The target is the damage-inducible protein DinB from Gammaproteobacteria.

Target sequence: MLSCFEYKQWADKRTIEAIKLLALEKKDSSAFCLQQLNHMTIVEELFISRIEQRQAPHESTNTVTIPLIEELQERNNRNNLWLQEYLKNNSEVQLQTPISFVFTDGKSGRLTVQEILMHLLTHSSYHRGSIAHALDLAGTAHPVDGLAMYLHQAQPDRREPAEN

Starting minibinder: MKKTFREMFIQYLYNRYGLDLESLEDEDLDEVLSKEGKEFLLSMIEEYEEDYPDEEVTEKDFVKFMRDLLKELEEKKASPDLIEVVRDFFF

Backbone model:
Amino acid sequence: MLSCFEYKQWADKRTIEAIKLLALEKKDSSAFCLQQLNHMTIVEELFISRIEQRQAPHESTNTVTIPLIEELQERNNRNNLWLQEYLKNNSEVQLQTPISFVFTDGKSGRLTVQEILMHLLTHSSYHRGSIAHALDLAGTAHPVDGLAMYLHQAQPDRREPAEN
Amino acid sequence: MKKTFREMFIQYLYNRYGLDLESLEDEDLDEVLSKEGKEFLLSMIEEYEEDYPDEEVTEKDFVKFMRDLLKELEEKKASPDLIEVVRDFFF
Repeated sequence: MLSCFEYKQWADKRTIEAIKLLALEKKDSSAFCLQQLNHMTIVEELFISRIEQRQAPHESTNTVTIPLIEELQERNNRNNLWLQEYLKNNSEVQLQTPISFVFTDGKSGRLTVQEILMHLLTHSSYHRGSIAHALDLAGTAHPVDGLAMYLHQAQPDRREPAEN
Repeated sequence: MKKTFREMFIQYLYNRYGLDLESLEDEDLDEVLSKEGKEFLLSMIEEYEEDYPDEEVTEKDFVKFMRDLLKELEEKKASPDLIEVVRDFFF
């Protein structure tokens, strides 16, 4: 699971750099991309706080006022480092711990830590996909994204034929 | 410069759906909401604006409005299109 979150960090960073390039051109697609990134960041901070058993830091998963990209980048970096450190310091047995919480709409929920981590991994991939499509519509190339592509870049010996 | 529930909802729609609306009565809103959804939203906004006498609506006020709107929609099982738009704000 740690390698999946190393992938997430790699993918998030590449998407943020693409948004920065788009924002320099002041296109309508920049607003949507920033909204999607803000939403991803808030959801991560909410679930991190639930694992830590702290007061929820947000009352919604969206805001009307969107933070600057530099703030979102700092928060994304902090969230990804926290998630990787958590995985380094907790066993698979500890990941089965149930977490009870309240969603921002006031309804109750319960997930294991493992289910939360899988949710954050899949949730970020979903929203990076939306951002990638918005980049394409704006005429900006989206970054290549995928766990398989990350693993073969990080471990190039995976390209070796099995018989060689 | 006074922000209203109406103006904050318009900004949310712009950020999330790319809709550049001048008002919530704008026909471009039909891309996201049915007639029923629009009528429900406008009725709820009118009710809240009557309770806020010329004060600037804050982010916290807007969050409360959106939460109340979602509860009302779910209780009445009304406007599944509007439910999805409001759930996006919380999910």

Every structure and every verdict on binding here comes from a prediction, with nothing measured.

We begin with Y12→E, E59→M, R67→H and F89→L in the binder, and predicted affinity decreases sharply. In the starting design, Y12 rests against target N62, binder E59 hydrogen-bonds to target V64 and T65, R67 bonds to the backbone of target E59 and T104, and F89 lies against target S60 and N62. The mutant cannot be placed reliably, so we cannot tell which change matters most. The starting design remains the running best.

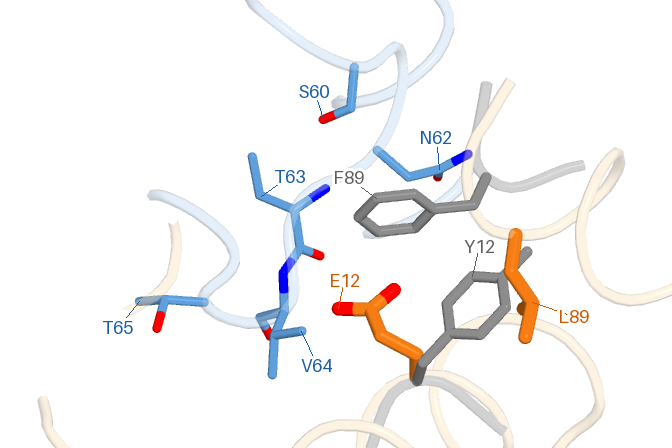
F89→L and Y12→E, laid onto the earlier pose, with old side chains gray, new ones orange, and target S60 and N62 to T65 blue. Throughout, dashed lines are the polar contacts of just the one model drawn; the text counts only contacts that most of the models share.

The next design carries R16→F, E59→Q, R67→N and E74→D, which together are predicted to weaken binding greatly. Beforehand, R16 touches target Q35 and E74 forms a salt bridge with target K107; afterward, no dependable pose emerges. The shorter side chains at 67 and 74 may fall short of their partners, and glutamine at 59 may accept backbone hydrogen bonds less well than a carboxylate.

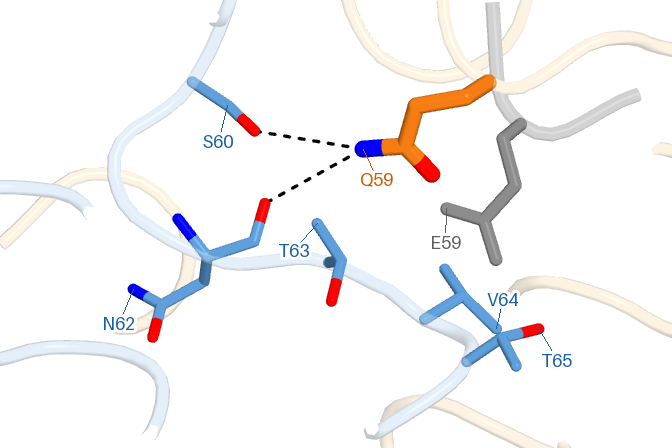
Binder E59→Q beside target S60 and N62 to T65.

With D88→N alone, predicted affinity is lower. Both residues bond to target N62 through their backbone, while binder Y12 loses its contact with that same asparagine. The mutation removes a negative charge with little change of shape, but the contacts at 88 do not explain the cost.

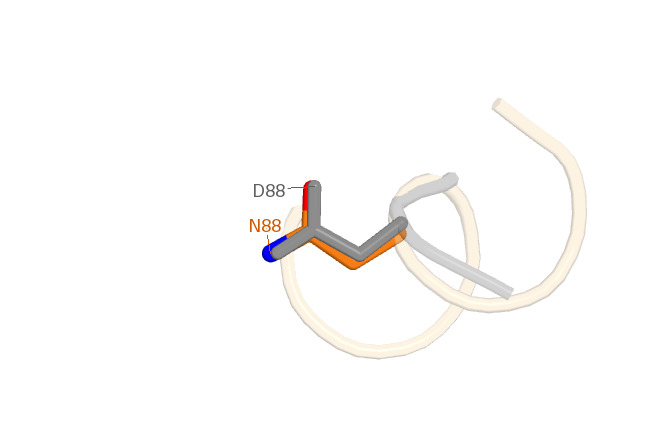
D88→N, with no target residue near enough to draw.

Combining M8→F, R16→T, E74→D and F90→Y is computed to be unfavorable. F8 meets target V64 as methionine does, but T16 only grazes target F32 and Q35, and D74 gives up the salt bridge. Y90 stays against target S60 and T104, yet loses the contact with D105 and its backbone bond to T104. Several small losses may be adding up.

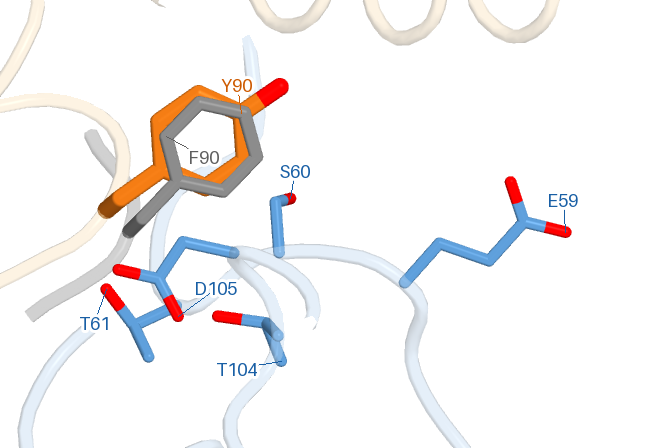
F90→Y among target E59, S60, T61, T104 and D105.

Now take N15→S, E59→A, E74→A and F90→Y: predicted affinity is far lower. In the running best, binder N15 and E59 both hydrogen-bond to the backbone of target V64. Serine has less reach, and alanine can supply neither the side-chain bonds at 59 nor the salt bridge at 74. That is a plausible account, though the mutant has no trustworthy pose to check it against.

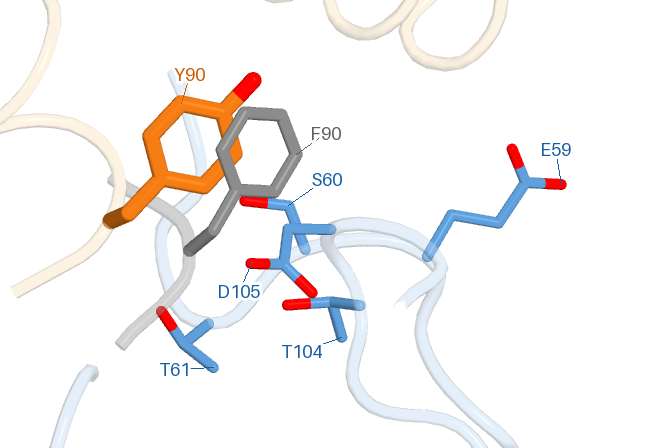
The F90→Y mutation, with target E59 to T61, T104 and D105.

The pair Q11→N and F89→W is predicted to diminish binding. Shortened by one carbon, residue 11 now hardly reaches target V64. The tryptophan lies along target N62, T63 and V64, but loses phenylalanine's contact with S60 and the backbone-to-backbone bond with T61. Binder F90 also leaves target D105, so the larger ring may be shifting the end of this helix.

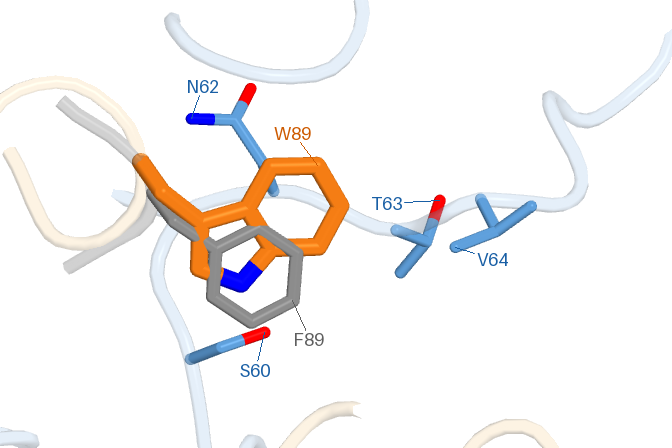
F89→W next to target S60, N62, T63 and V64.

With the single mutation F90→L, predicted affinity increases. Phenylalanine lies against target S60, T104 and D105; leucine gives up that packing, keeps the backbone bond to T104, and pairs backbone to backbone with target T61. Binder F89 loses its own such pairing with T61 but gains contact with target T63 and V64, and binder E59 also reaches T63. The smaller side chain may let the binder settle better along this loop, even though the Y12 contact and E74 salt bridge disappear. This becomes the running best.

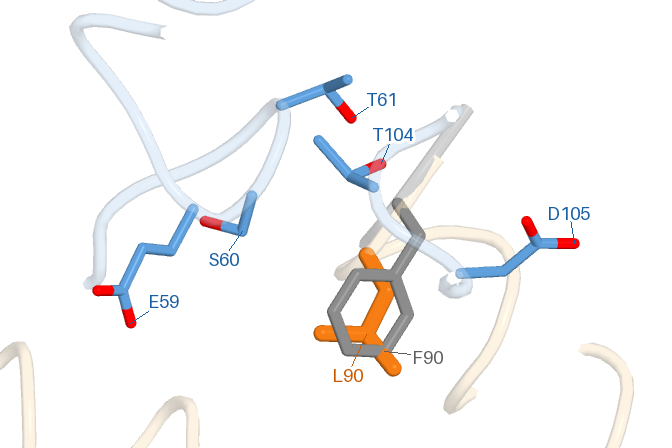
F90→L with target E59, S60, T61, T104 and D105.

At the same position, L90→Q is predicted to weaken binding. Glutamine finds different partners, hydrogen-bonding to target Q35 and Q36 and touching H39. Meanwhile binder R16 leaves target Q35, and binder V63 and R67 lose their hold on target E59. The polar side chain seems to draw the binder into another pose, where new hydrogen bonds do not repay the lost contacts. We keep leucine.

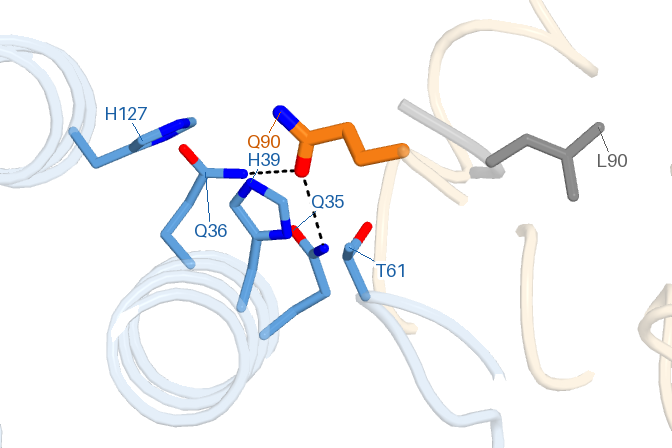
L90→Q, with the old binder laid onto the new pose, near target Q35, Q36, H39 and T61.

Next come R67→Y and F91→I, and predicted affinity is higher. Tyrosine preserves arginine's hydrogen bonds to the backbone of target E59 and T104, and adds packing against T104 and D105. Isoleucine keeps only the target D105 contact, where F91 also engages T104 and T61, and binder F89 regains its backbone pairing with T61. A ring with a polar tip plausibly suits these loops by covering surface while still bonding, although the two mutations share the credit. Both enter the running best.

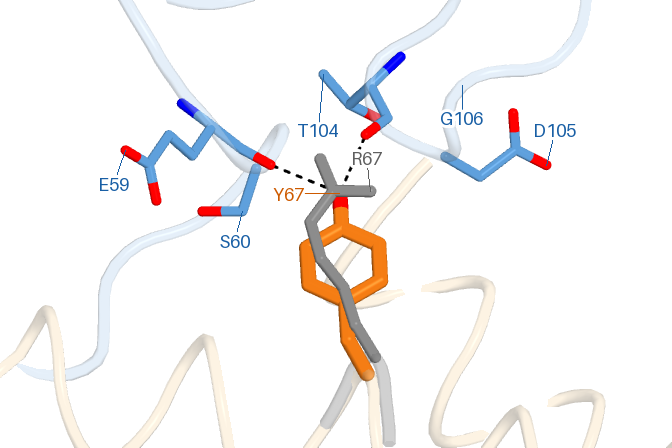
R67→Y beside target E59, S60 and T104 to G106.

Changing only F89→Q is computed to be highly unfavorable. The phenylalanine lies along target N62, T63 and V64 while its backbone pairs with T61 and N62. Glutamine has the same backbone atoms, yet the design finds no convincing placement. The ring's packing probably holds that backbone where it can bond, a job a flexible polar side chain would do poorly.

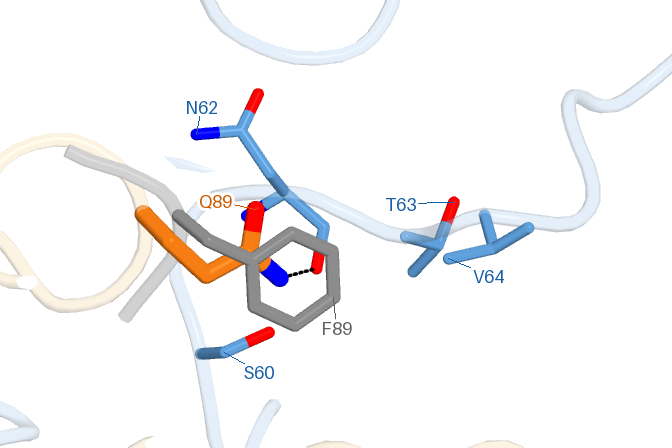
F89→Q alongside target S60, N62, T63 and V64.

The binder mutations Y14→K, D28→N, D51→E and I83→L are together predicted to boost binding. Y14 touches target A31, whereas lysine has no lasting partner, and the other positions make no steady contact before or after. Elsewhere, Y12 returns to target N62 and F89 to target S60, while hydrogen bonds from N15 to target V64 and from binder E59 to the target T65 side chain drop out. The contacts offer no clear explanation. All four mutations carry forward into the running best.

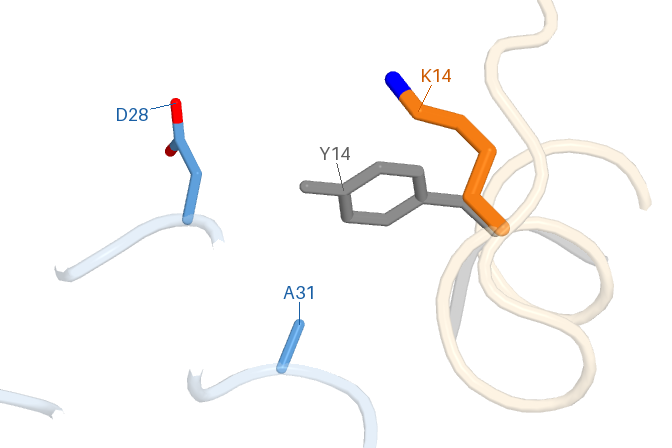
Y14→K near target D28 and A31.

With S23→D, V63→A, R87→E and I91→R, predicted affinity decreases steeply. Position 23 stays off the interface, and alanine loses valine's contact with target S60. E87 removes a like-charge pairing with target K107, but R91 introduces another, even as it forms a salt bridge with target D105. Binder Y67 also loses its backbone partners and its packing against target T104, which may outweigh anything the salt bridge offers.

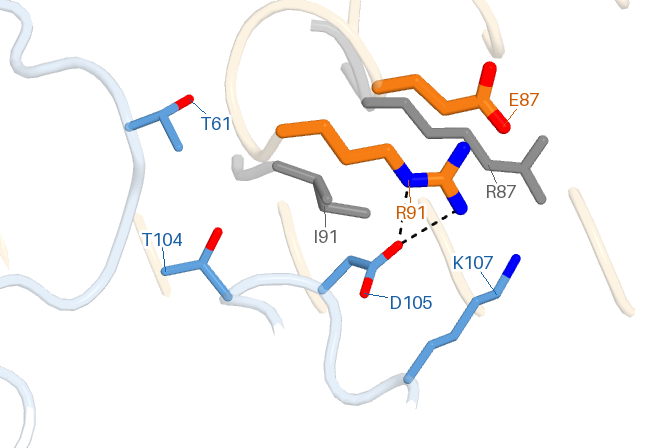
I91→R and R87→E with target T61, T104, D105 and K107.

A design with L90→F and I91→M has lower predicted affinity. The restored ring again covers target S60, T104 and D105, but without leucine's backbone pairing to T61. Methionine trades the target D105 contact for a backbone bond to T61. Binder Y67 loses its bonds to target E59 and T104, suggesting that rings at 67 and 90 may compete for one patch, though methionine's part cannot be separated.

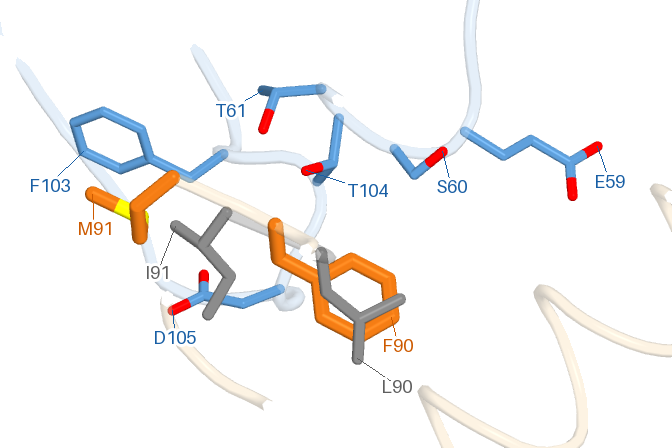
L90→F and I91→M among target E59 to T61 and F103 to D105.

Together, E39→D, V63→K, Y67→R and V85→I are predicted to diminish binding severely. Positions 39 and 85 have no stable target contact in either form. K63 touches target E59 as well as S60, and R67 makes a salt bridge with target E59 in place of tyrosine's hydrogen bonds and packing. Again, a charge pair appears a poor substitute for a close fit against the target backbone.

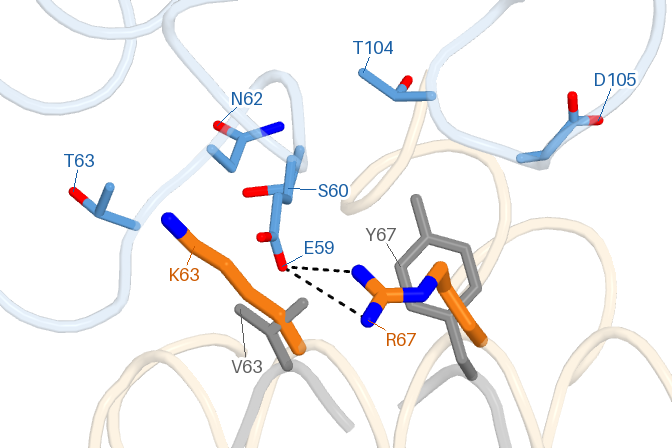
Y67→R and V63→K near target E59, S60, T104 and D105.

For E49→D, V57→P, Y67→R and I91→F, the computed effect is unfavorable. The first two sit away from the target, and the others restore starting residues. Arginine keeps the bonds to the backbone of target E59 and T104 but lacks tyrosine's packing. F91 touches target T104 and D105, while F89 loses target V64 and its backbone pairing with T61. This agrees with the earlier gain from the opposite swaps, although the proline could also contribute.

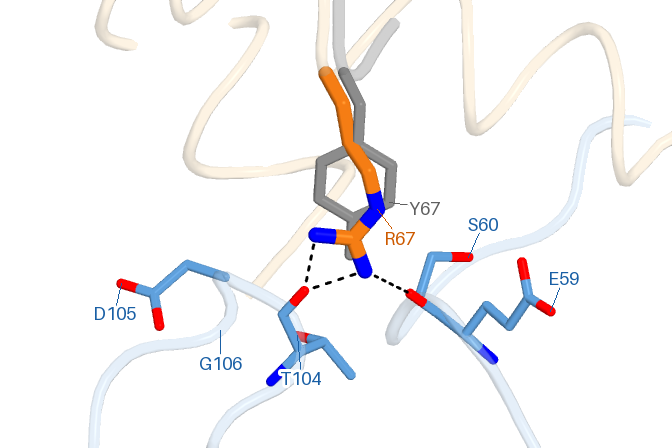
Y67→R with target E59, S60 and T104 to G106.

When the binder takes Q11→L and E59→P, predicted affinity is much lower. Leucine still touches target V64, but proline loses all of the glutamate's contacts: packing against target T63 and V64, and hydrogen bonds to the backbone of V64 and T65. Binder Y67 loses its hydrogen bonds too. Proline has no side-chain acceptor to offer backbone amides, a likely cause, though leucine may share the blame.

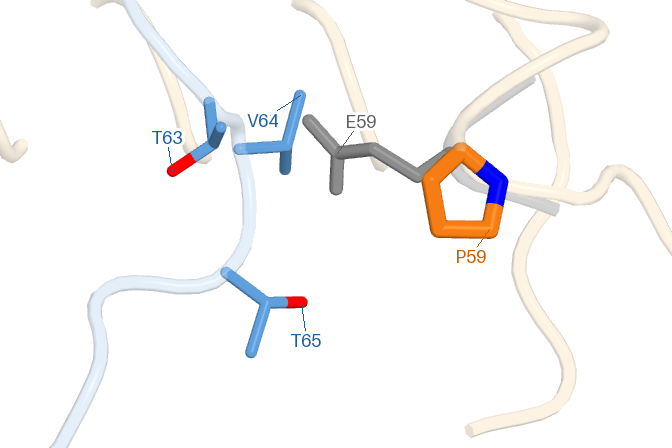
Binder E59→P beside target T63, V64 and T65.

On its own, Q11→W is predicted to weaken binding substantially. Tryptophan contacts target V64 just as glutamine does, and the design even gains a hydrogen bond from binder E59 to target T65 and the salt bridge from E74 to target K107. The contacts do not account for this result; perhaps the bulky ring fits poorly beside the valine.

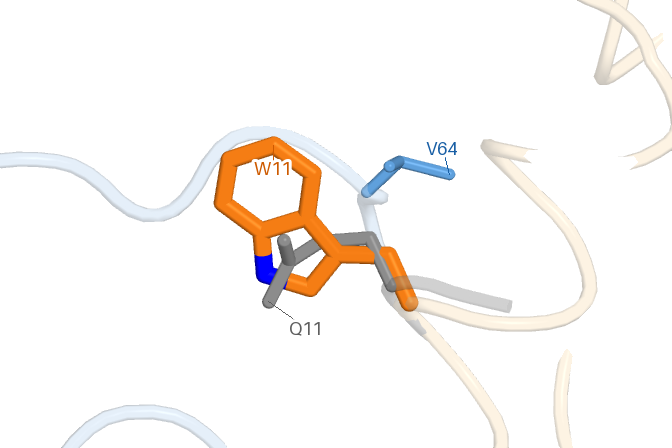
Q11→W against target V64.

The best design overall therefore carries Y14→K, D28→N, D51→E, R67→Y, I83→L, F90→L and F91→I. Its interface is modelled with confidence, and its predicted affinity is far higher than that of the starting design.

Final sequence: MKKTFREMFIQYLKNRYGLDLESLEDENLDEVLSKEGKEFLLSMIEEYEEEYPDEEVTEKDFVKFMYDLLKELEEKKASPDLLEVVRDFLI

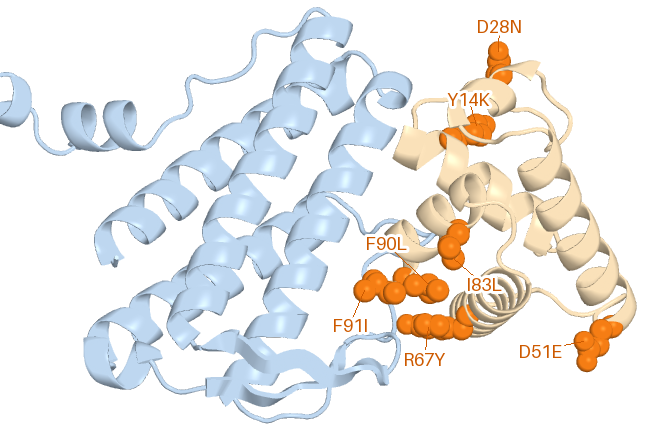
The whole final complex, with the target pale blue, the binder pale orange, and side chains that differ from the start as orange spheres.

So what does this target want? The predictions favor a binder that grips the backbone of the target loop from E59 to T65 and reaches across to T104 and D105. At binder position 89 they favor phenylalanine, whose ring lies along the loop while its backbone pairs with target T61 and N62. At 90 they prefer leucine to phenylalanine or glutamine. At 67 they favor tyrosine, which both bonds and packs, in company with isoleucine at 91. At 59 they favor keeping glutamate, facing the backbone of target V64 and T65: every design replacing it has far lower predicted affinity, though always with other mutations present. Around these, binder M8, Q11 and F62 surround target V64, Y12 meets target N62, V63 meets target S60, and N15 and R16 rest against target Q35.

The predictions disfavor tryptophan at binder positions 11 and 89, the latter tested only alongside another mutation, as well as glutamine at 89 or 90 and asparagine at 88. They also give little reason to chase salt bridges with target E59, D105 or K107, since each appears in designs with much lower predicted affinity and the best design has none. What they favor is hydrogen bonding to the target's loop backbone, supported by side chains sized to fit closely around it.